# A nanobody against a ChsH2 OB-fold protein

The starting design is a 114-residue nanobody that lays its CDR3 along an N-terminal strand of the target, a ChsH2 C-terminal OB-fold domain-containing protein from Geobacteraceae. Nothing here has been tested at the bench: structures and effects on binding alike come from computation.

Target sequence: MSVSSGGGREMERRGTIYTYSVVHSGIGAFQEITPYVLAVVEENMKKRMARVVGYSDKTAITIGMEVTFLTDDERGNPVYTFG

Starting nanobody: QVQLQESGGGLVQAGGSLRLSCAASGSISANDIMGWYRQAPGKQREFVAISFGGYILYAGSVKGRFTISRDNAKNTVYLQMNSLEPEDTAVYYCNVRVDGMIYWGQGTQVTVSA

This is the structural model for those sequences.
């Protein structure tokens, strides 16, 4: 359901974590994100490999938890966030 | 009920800089996701940068050249664009995500000439 308020409005897309790995930094000389999550995320009955950003030491990750779609990256791979 | 207004676009020569601003009306918290997207003629809208809760993510094509920042007291997000290239030419949109909804601004044109 949309409510017009000018400037454009849409609902966020959500997916669920099917499986995941926490990837720690340490590869290469230019470590930019540590740690980060790679996951298989299911959205609309389709499973895709994705990054899940916004991970911190207080993030509890469980199979089946919801994540919010942010964008596709330049290679067409999806990026989600916790929360 | 969030309204967004982008500003700061314009025409600039390659190698130049621009700073975009996006002011939001309504209730926005520091943990709400604010971001910048762009759409070049004939292309799909693409991600540029996102900021939330201290986390920042950039598209690979702009990393090292663009910087997102925000002033939570003014409900405003910025995009500092340095070392601009003709390929950065696009309409730049800000957005914010509040309570499961994505709100978009009207966009500001950035044109980078060779």
């Amino acid at each position: 359901m949309s409510v017009s308020s000018g400037g454009g409005r849409e609902m966020e897309r959500r997916g669920t974590i099917y499986t995941y790995s926490v990837v720690h930094s340490g590869i290469g000389a230019f470590q930019e994100i540590t740690p980060y999550v790679l996951a298989v995320v299911e959205e609309n009955m389709k499973k895709r490999m994705a990054r899940v950003v916004g991970y911190s030491d207080k993030t509890a990750i469980t199979i089946g938890m919801e994540v919010t779609f942010l964008t596709d990256d330049e290679r067409g791979n999806p990026v989600y966030t916790f929360g | 009920q969030v309204q967004l207004q982008e500003s700061g676009g314009g025409l600039v020569q390659a190698g130049g800089s621009l700073r975009l601003s996006c002011a939001a009306s309504g209730s926005i918290s520091a943990n709400d996701i604010m971001g910048w997207y762009r759409q070049a003629p004939g292309k799909q809208r693409e991600f540029v940068a996102i900021s939330f809760g201290g986390y920042i993510l950039y598209a690979g094509s702009v990393k090292g050249r663009f910087t997102i920042s925000r002033d939570n007291a003014k409900n405003t997000v910025y995009l500092q664009m340095n070392s601009l290239e003709p390929e950065d030419t696009a309409v730049y949109y800000c957005n914010v995500r509040v309570d499961g909804m994505i709100y978009w601004g009207q966009g500001t044109q950035v044109t980078v000439s060779a």

Numbering runs sequentially along each chain, without an antibody scheme, and residues belong to the nanobody unless assigned to the target.

Gly100, Ile102 and Trp104 form backbone hydrogen bonds with the target's Glu12, Glu10 and Gly8, respectively, while Arg97 makes a salt bridge to that same Glu12. CDR2 and nearby framework residues cover the target's Val53, Leu70, Thr71 and Thr81. Each mutant is built on the best design so far, called the baseline, and compared with it.

## CDR3 and the target's N-terminal strand

The first mutant combines A59G, I102N and Y103R, and is predicted to impair binding severely. In the baseline, Ala59 grazes the target's Glu74, Ile102 lies against its Glu10 and Glu12, and Tyr103 rests on its Arg9. The mutant has no reliable docked position, so its contacts cannot be read, and this result alone cannot single out a swap.

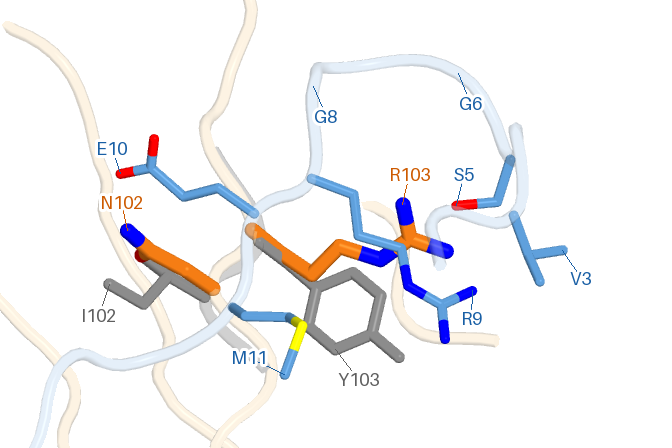
I102N and Y103R overlaid on the earlier pose near the target's Arg9, Glu10 and Met11, with old side chains gray, new ones orange and target residues blue. Each close-up shows one of several predicted models, with close polar atoms joined by dashes; a bond that most other predictions lack is treated as absent in the text.

L57V, R97Q and I102F together also bring a large predicted loss, again without a dependable pose. Leu57 only brushes the target's Arg51 and Val79, but the other swaps alter central CDR3 contacts. Glutamine lacks the charge for Arg97's salt bridge, and phenylalanine needs more room than Ile102. Either could matter.

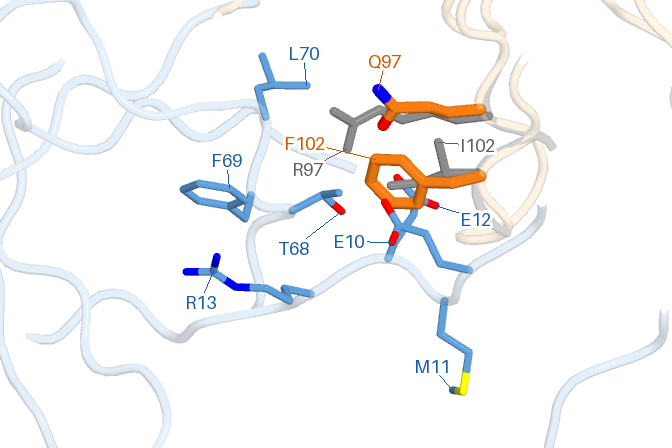
R97Q and I102F overlaid on the earlier pose, near the target's Glu10, Glu12, Phe69 and Leu70.

Y103R by itself is predicted to impair binding sharply. Tyrosine offers a flat, neutral surface to the target's Arg9, whereas arginine would bring like charges together. That repulsion may be why no convincing complex emerges. This swap alone could account for the first mutant's result.

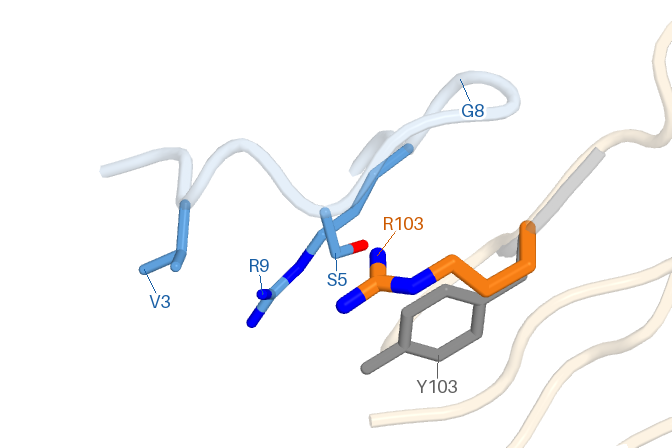
Y103R overlaid on the earlier pose, beside the target's Gly8 and Arg9.

M101W is predicted to improve binding, and it enters the baseline. Like methionine, tryptophan lies against the target's Arg9, Glu10 and Met11, although Trp104 stops packing against the target's Gly8. Since the partners at position 101 are unchanged, the gain plausibly comes from a broad, rigid ring covering them better than a flexible chain does.

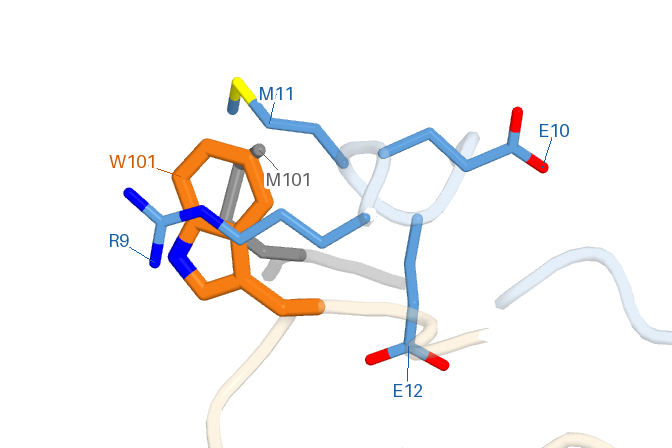
M101W against the target's Arg9, Glu10, Met11 and Glu12.

## Across the three CDRs

N31G leaves predicted binding about the same and is not kept. Neither asparagine nor glycine at this CDR1 position makes lasting contact with the target, so removing the side chain takes nothing obvious from the interface.

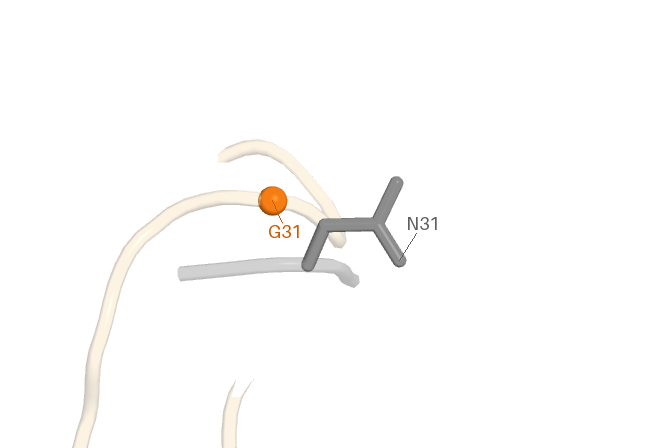
N31G, with no target residue near enough to draw.

With I102V, the prediction is impaired binding. Valine keeps the backbone hydrogen bond to the target's Glu10 and still touches its Glu10 and Glu12. Elsewhere, however, Ile33 and Phe52 lose the target's Leu70, and Ile50 loses its Thr71. Removing a single carbon may subtly change how the whole nanobody sits.

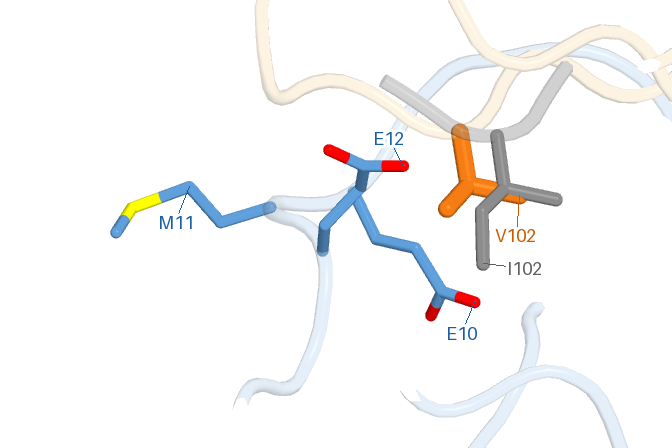
I102V beside the target's Glu10, Met11 and Glu12.

A59G alone has no clear effect on predicted binding, so alanine stays. The faint CDR2 contact with the target's Glu74 disappears. So do Ile33's contact with the target's Leu70, Ile50's with its Thr71, and a Gly100 hydrogen bond to its Glu12. The same packing losses accompany I102V, so they are unlikely to explain that result fully.

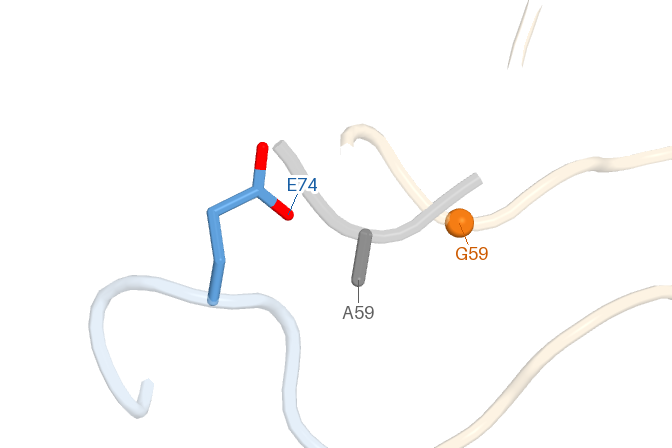
A59G near the target's Glu74.

## The base of CDR3

R97L is predicted to impair binding. Arginine forms a salt bridge with the target's Glu12 and hydrogen-bonds to the backbone of its Phe69 and Leu70. Leucine can do neither and only skims these residues, and Gly100 also loses a hydrogen bond to the target's Glu12. A purely nonpolar side chain probably leaves the acid without a suitable partner.

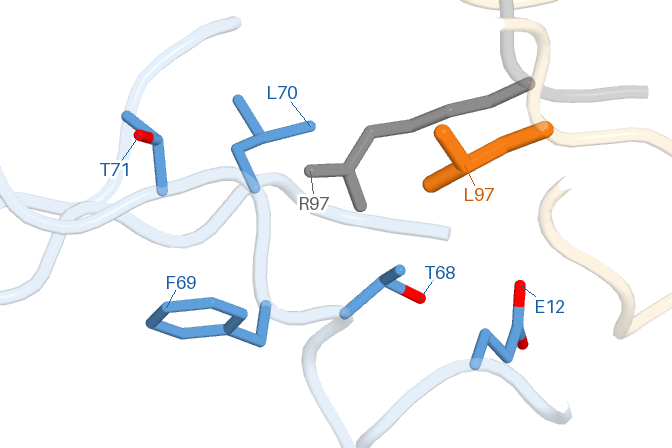
R97L among the target's Glu12, Thr68, Phe69 and Leu70.

At the same position, R97H is predicted to improve binding and joins Trp101 in the baseline. Histidine gives up the salt bridge and the bonds to the target's backbone, but hydrogen-bonds to the target's Glu12 and lies against it. Phe52 gains contact with the target's Gly54, while Gly100 loses the same bond as with leucine. The contacts do not readily explain the gain, though a compact polar ring may serve the acid with less flexibility to lose on binding.

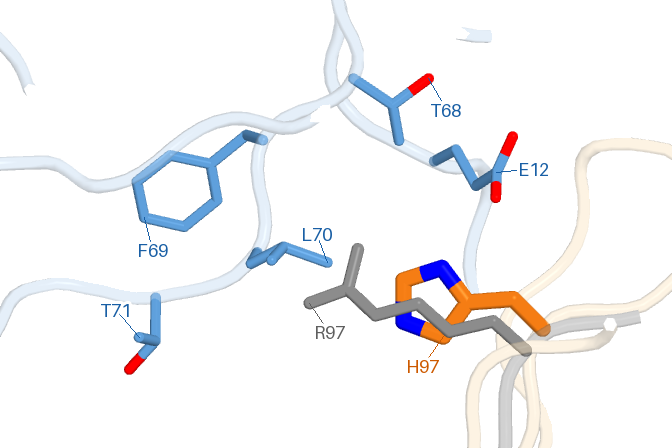
R97H among the target's Glu12, Thr68, Phe69 and Leu70.

Next door, V98I makes little difference to predicted binding and is set aside. Neither side chain engages the target consistently, so the extra carbon has no evident surface to cover.

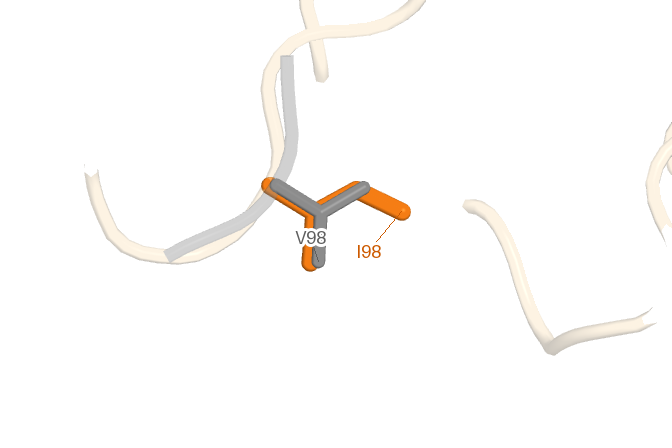
V98I, with no target residue within drawing range.

## CDR1, CDR2 and the CDR3 side chains

A mutant carrying I50Y, W101G and Y103I is predicted to impair binding. Ile50 rests on the target's Thr71, whereas Tyr50 lies against its Leu70 and hydrogen-bonds to that residue's backbone. Ile103 still reaches the target's Arg9, but Gly101 hardly touches the strand that tryptophan covers, and Phe52 lets go of the target's Val53 and Gly54. Losing the tryptophan is a plausible cause, although the swaps cannot be separated here.

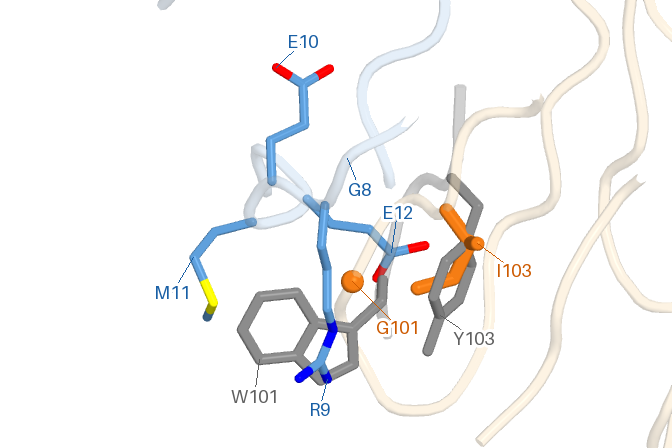
W101G and Y103I along the target's Arg9, Glu10, Met11 and Glu12.

Predicted binding is essentially unchanged by G53P, which is not adopted. Proline restricts the CDR2 backbone far more than glycine, yet neither holds a contact with the target. The neighbouring Phe52 loses its contact with the target's Gly54 at no apparent cost.

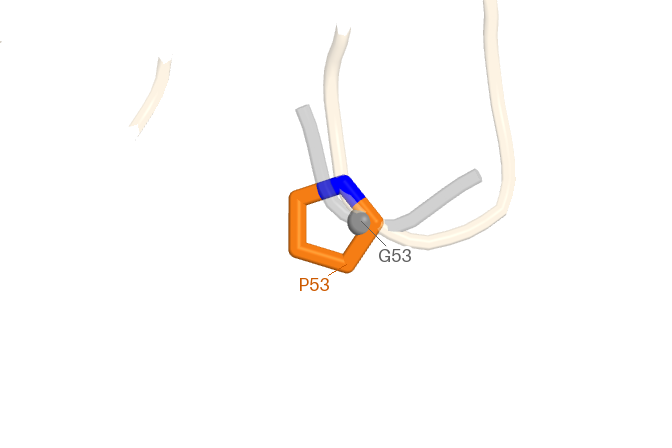
G53P, with no target residue close enough to show.

I33M, in CDR1, is predicted to impair binding greatly. Both side chains rest on the target's Leu70, and the contact lost, between Phe52 and the target's Gly54, is one that G53P sheds harmlessly. The contacts therefore do not explain the drop. Perhaps branched isoleucine holds a local shape that flexible methionine cannot.

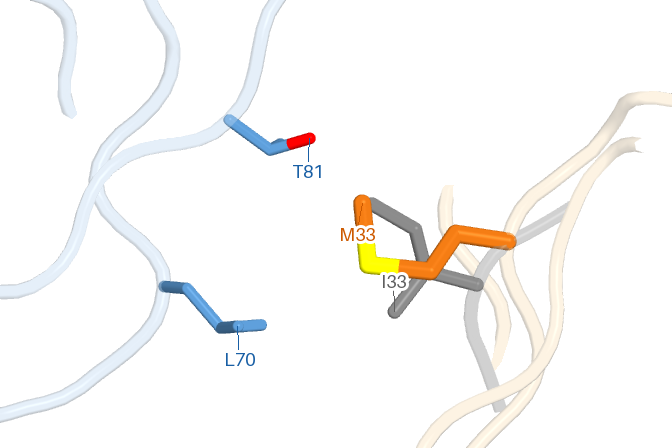
I33M near the target's Leu70 and Thr81.

Combining L57V, H97R and Y103H leads to a steep predicted loss of binding. Arg97 recovers its salt bridge to the target's Glu12 and its bonds to the backbone of the target's Phe69 and Leu70. Ile50 gains contact with that leucine, and Gly100 regains its lost hydrogen bond. His103 still lies on the target's Arg9, while Val57 grazes its Arg51 but no longer its Val79. Undoing R97H probably contributes, and the other swaps may add to the cost. A richer set of contacts does not guarantee a better prediction.

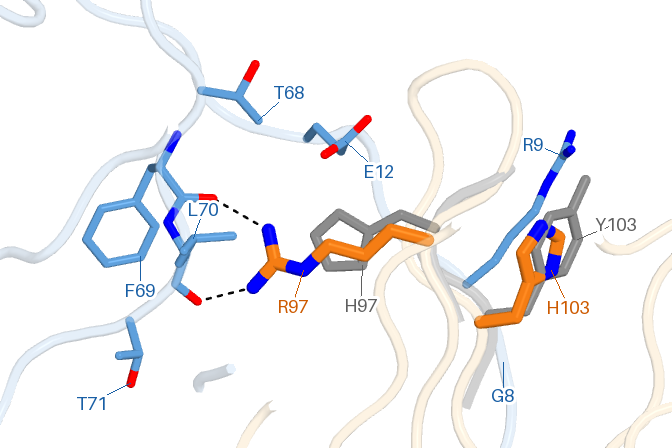
H97R and Y103H near the target's Arg9, Glu12, Phe69 and Leu70.

N31G, F52H and G53P together are predicted to improve binding, and all three pass into the baseline. Phe52 covers the target's Val53, Gly54 and Thr81, whereas His52 makes no steady contact, and positions 31 and 53 still make none. The gains lie elsewhere: Tyr55 now rests on the target's Leu70 and hydrogen-bonds to its Thr81, and Tyr103 adds a hydrogen bond to its Arg9. Replacing phenylalanine may make room for Tyr55. N31G and G53P are each neutral alone, which points toward F52H, but that swap is never isolated and the combination may be needed.

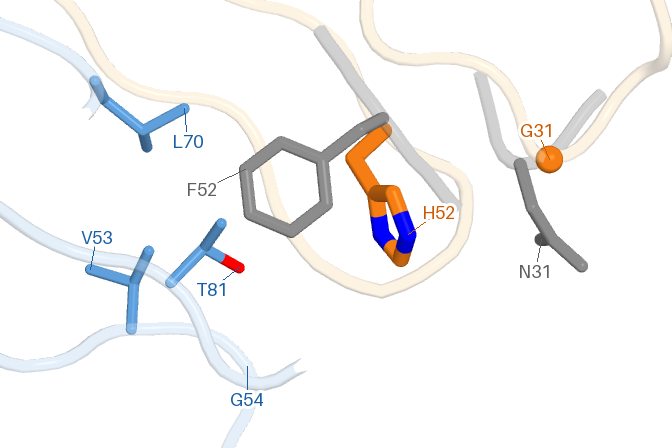
F52H and N31G, shown with the target's Val53, Gly54, Leu70 and Thr81.

## CDR3 around the target's Glu12

The mutant with H97V, W101E and Y103H is predicted to impair binding drastically, and it cannot be placed on the target with confidence. Valine cannot reproduce His97's hydrogen bond to the target's Glu12. Glutamate replaces a broad ring with a negative charge near the target's Glu10, and histidine lacks the hydroxyl and reach of tyrosine beside the target's Arg9. Any of these could contribute.

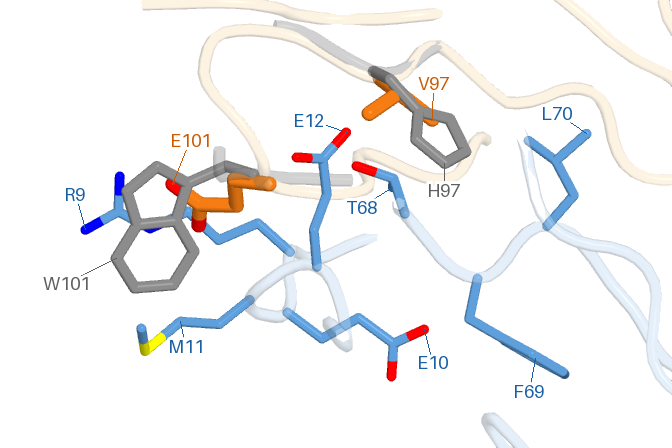
H97V and W101E overlaid on the earlier pose, near the target's Arg9 to Glu12 and Thr68 to Leu70.

G100Q neither improves nor impairs predicted binding noticeably, and glycine is retained. The main-chain hydrogen bond to the target's Glu12 persists, and Trp104 gains contact with the target's Glu10. This position seems to work through its backbone, which glutamine supplies equally well.

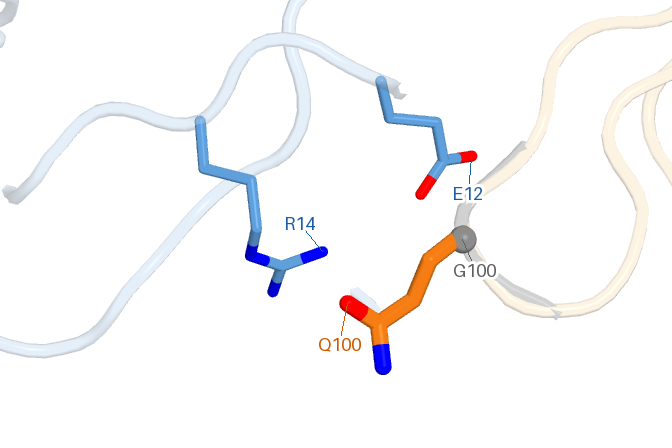
G100Q near the target's Glu12 and Arg14.

For I102Y, binding is predicted to be impaired. Tyrosine keeps isoleucine's contacts, adds the target's Met11, and hydrogen-bonds to the backbone of the target's Arg13 and Phe69. Tyr37 also gains the target's Thr71. However, His97 loses both its hydrogen bond and its packing with the target's Glu12, and meets the target's Leu70 instead. The larger ring appears to displace a valuable neighbour. With valine also unfavorable, this site seems to suit isoleucine's size and shape.

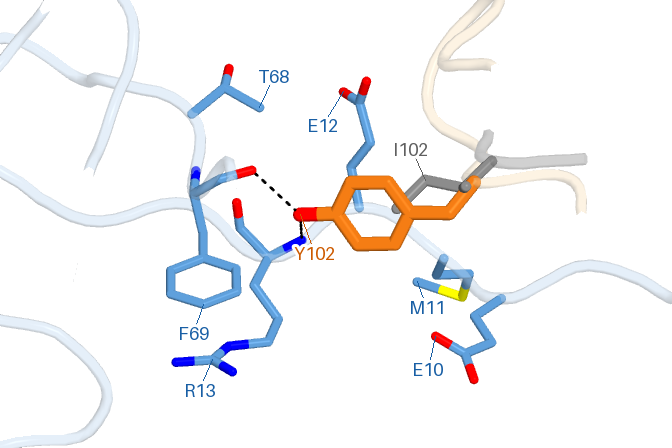
I102Y among the target's Glu10, Met11, Glu12, Arg13 and Phe69.

## The complete interface

The best design carries N31G, F52H, G53P, R97H and M101W. It is predicted to bind much better than the starting nanobody, with a confidently modelled interface.

Final nanobody: QVQLQESGGGLVQAGGSLRLSCAASGSISAGDIMGWYRQAPGKQREFVAISHPGYILYAGSVKGRFTISRDNAKNTVYLQMNSLEPEDTAVYYCNVHVDGWIYWGQGTQVTVSA

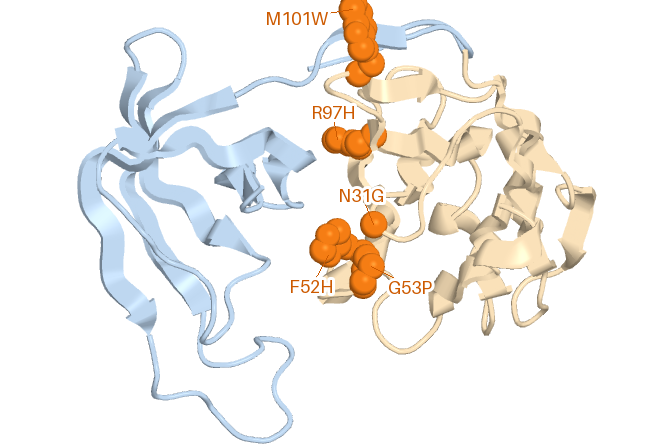
The whole final complex, with the target pale blue, the nanobody pale orange and the side chains that differ from the start as orange spheres.

The predictions favor a binder whose backbone pairs with the target's Gly7 to Glu12 stretch, here through Gly100, Ile102, Trp104 and Gly105. Along it, they favor a broad aromatic side chain at 101 over the target's Arg9 to Met11, isoleucine at 102, and tyrosine at 103 against the target's Arg9. The target's Glu12 is best served by a compact hydrogen-bonding partner at 97, with histidine preferred to arginine or leucine.

On the adjoining surface, the favored design sets branched, nonpolar Ile33 and Ile50 against the target's Leu70 and Thr71, supported by framework Tyr37 and Phe47. Tyr55 spans the target's Val53, Leu70 and Thr81 and hydrogen-bonds to that threonine. Positions 31, 53, 59, 98 and 100 tolerate the single swaps tried.

The predictions argue against arginine at 103 facing the target's Arg9, a purely nonpolar residue at 97, methionine at 33, and either shrinking or enlarging Ile102. They favor added bulk only where it leaves neighbouring interactions, especially His97's bond to the target's Glu12, in place.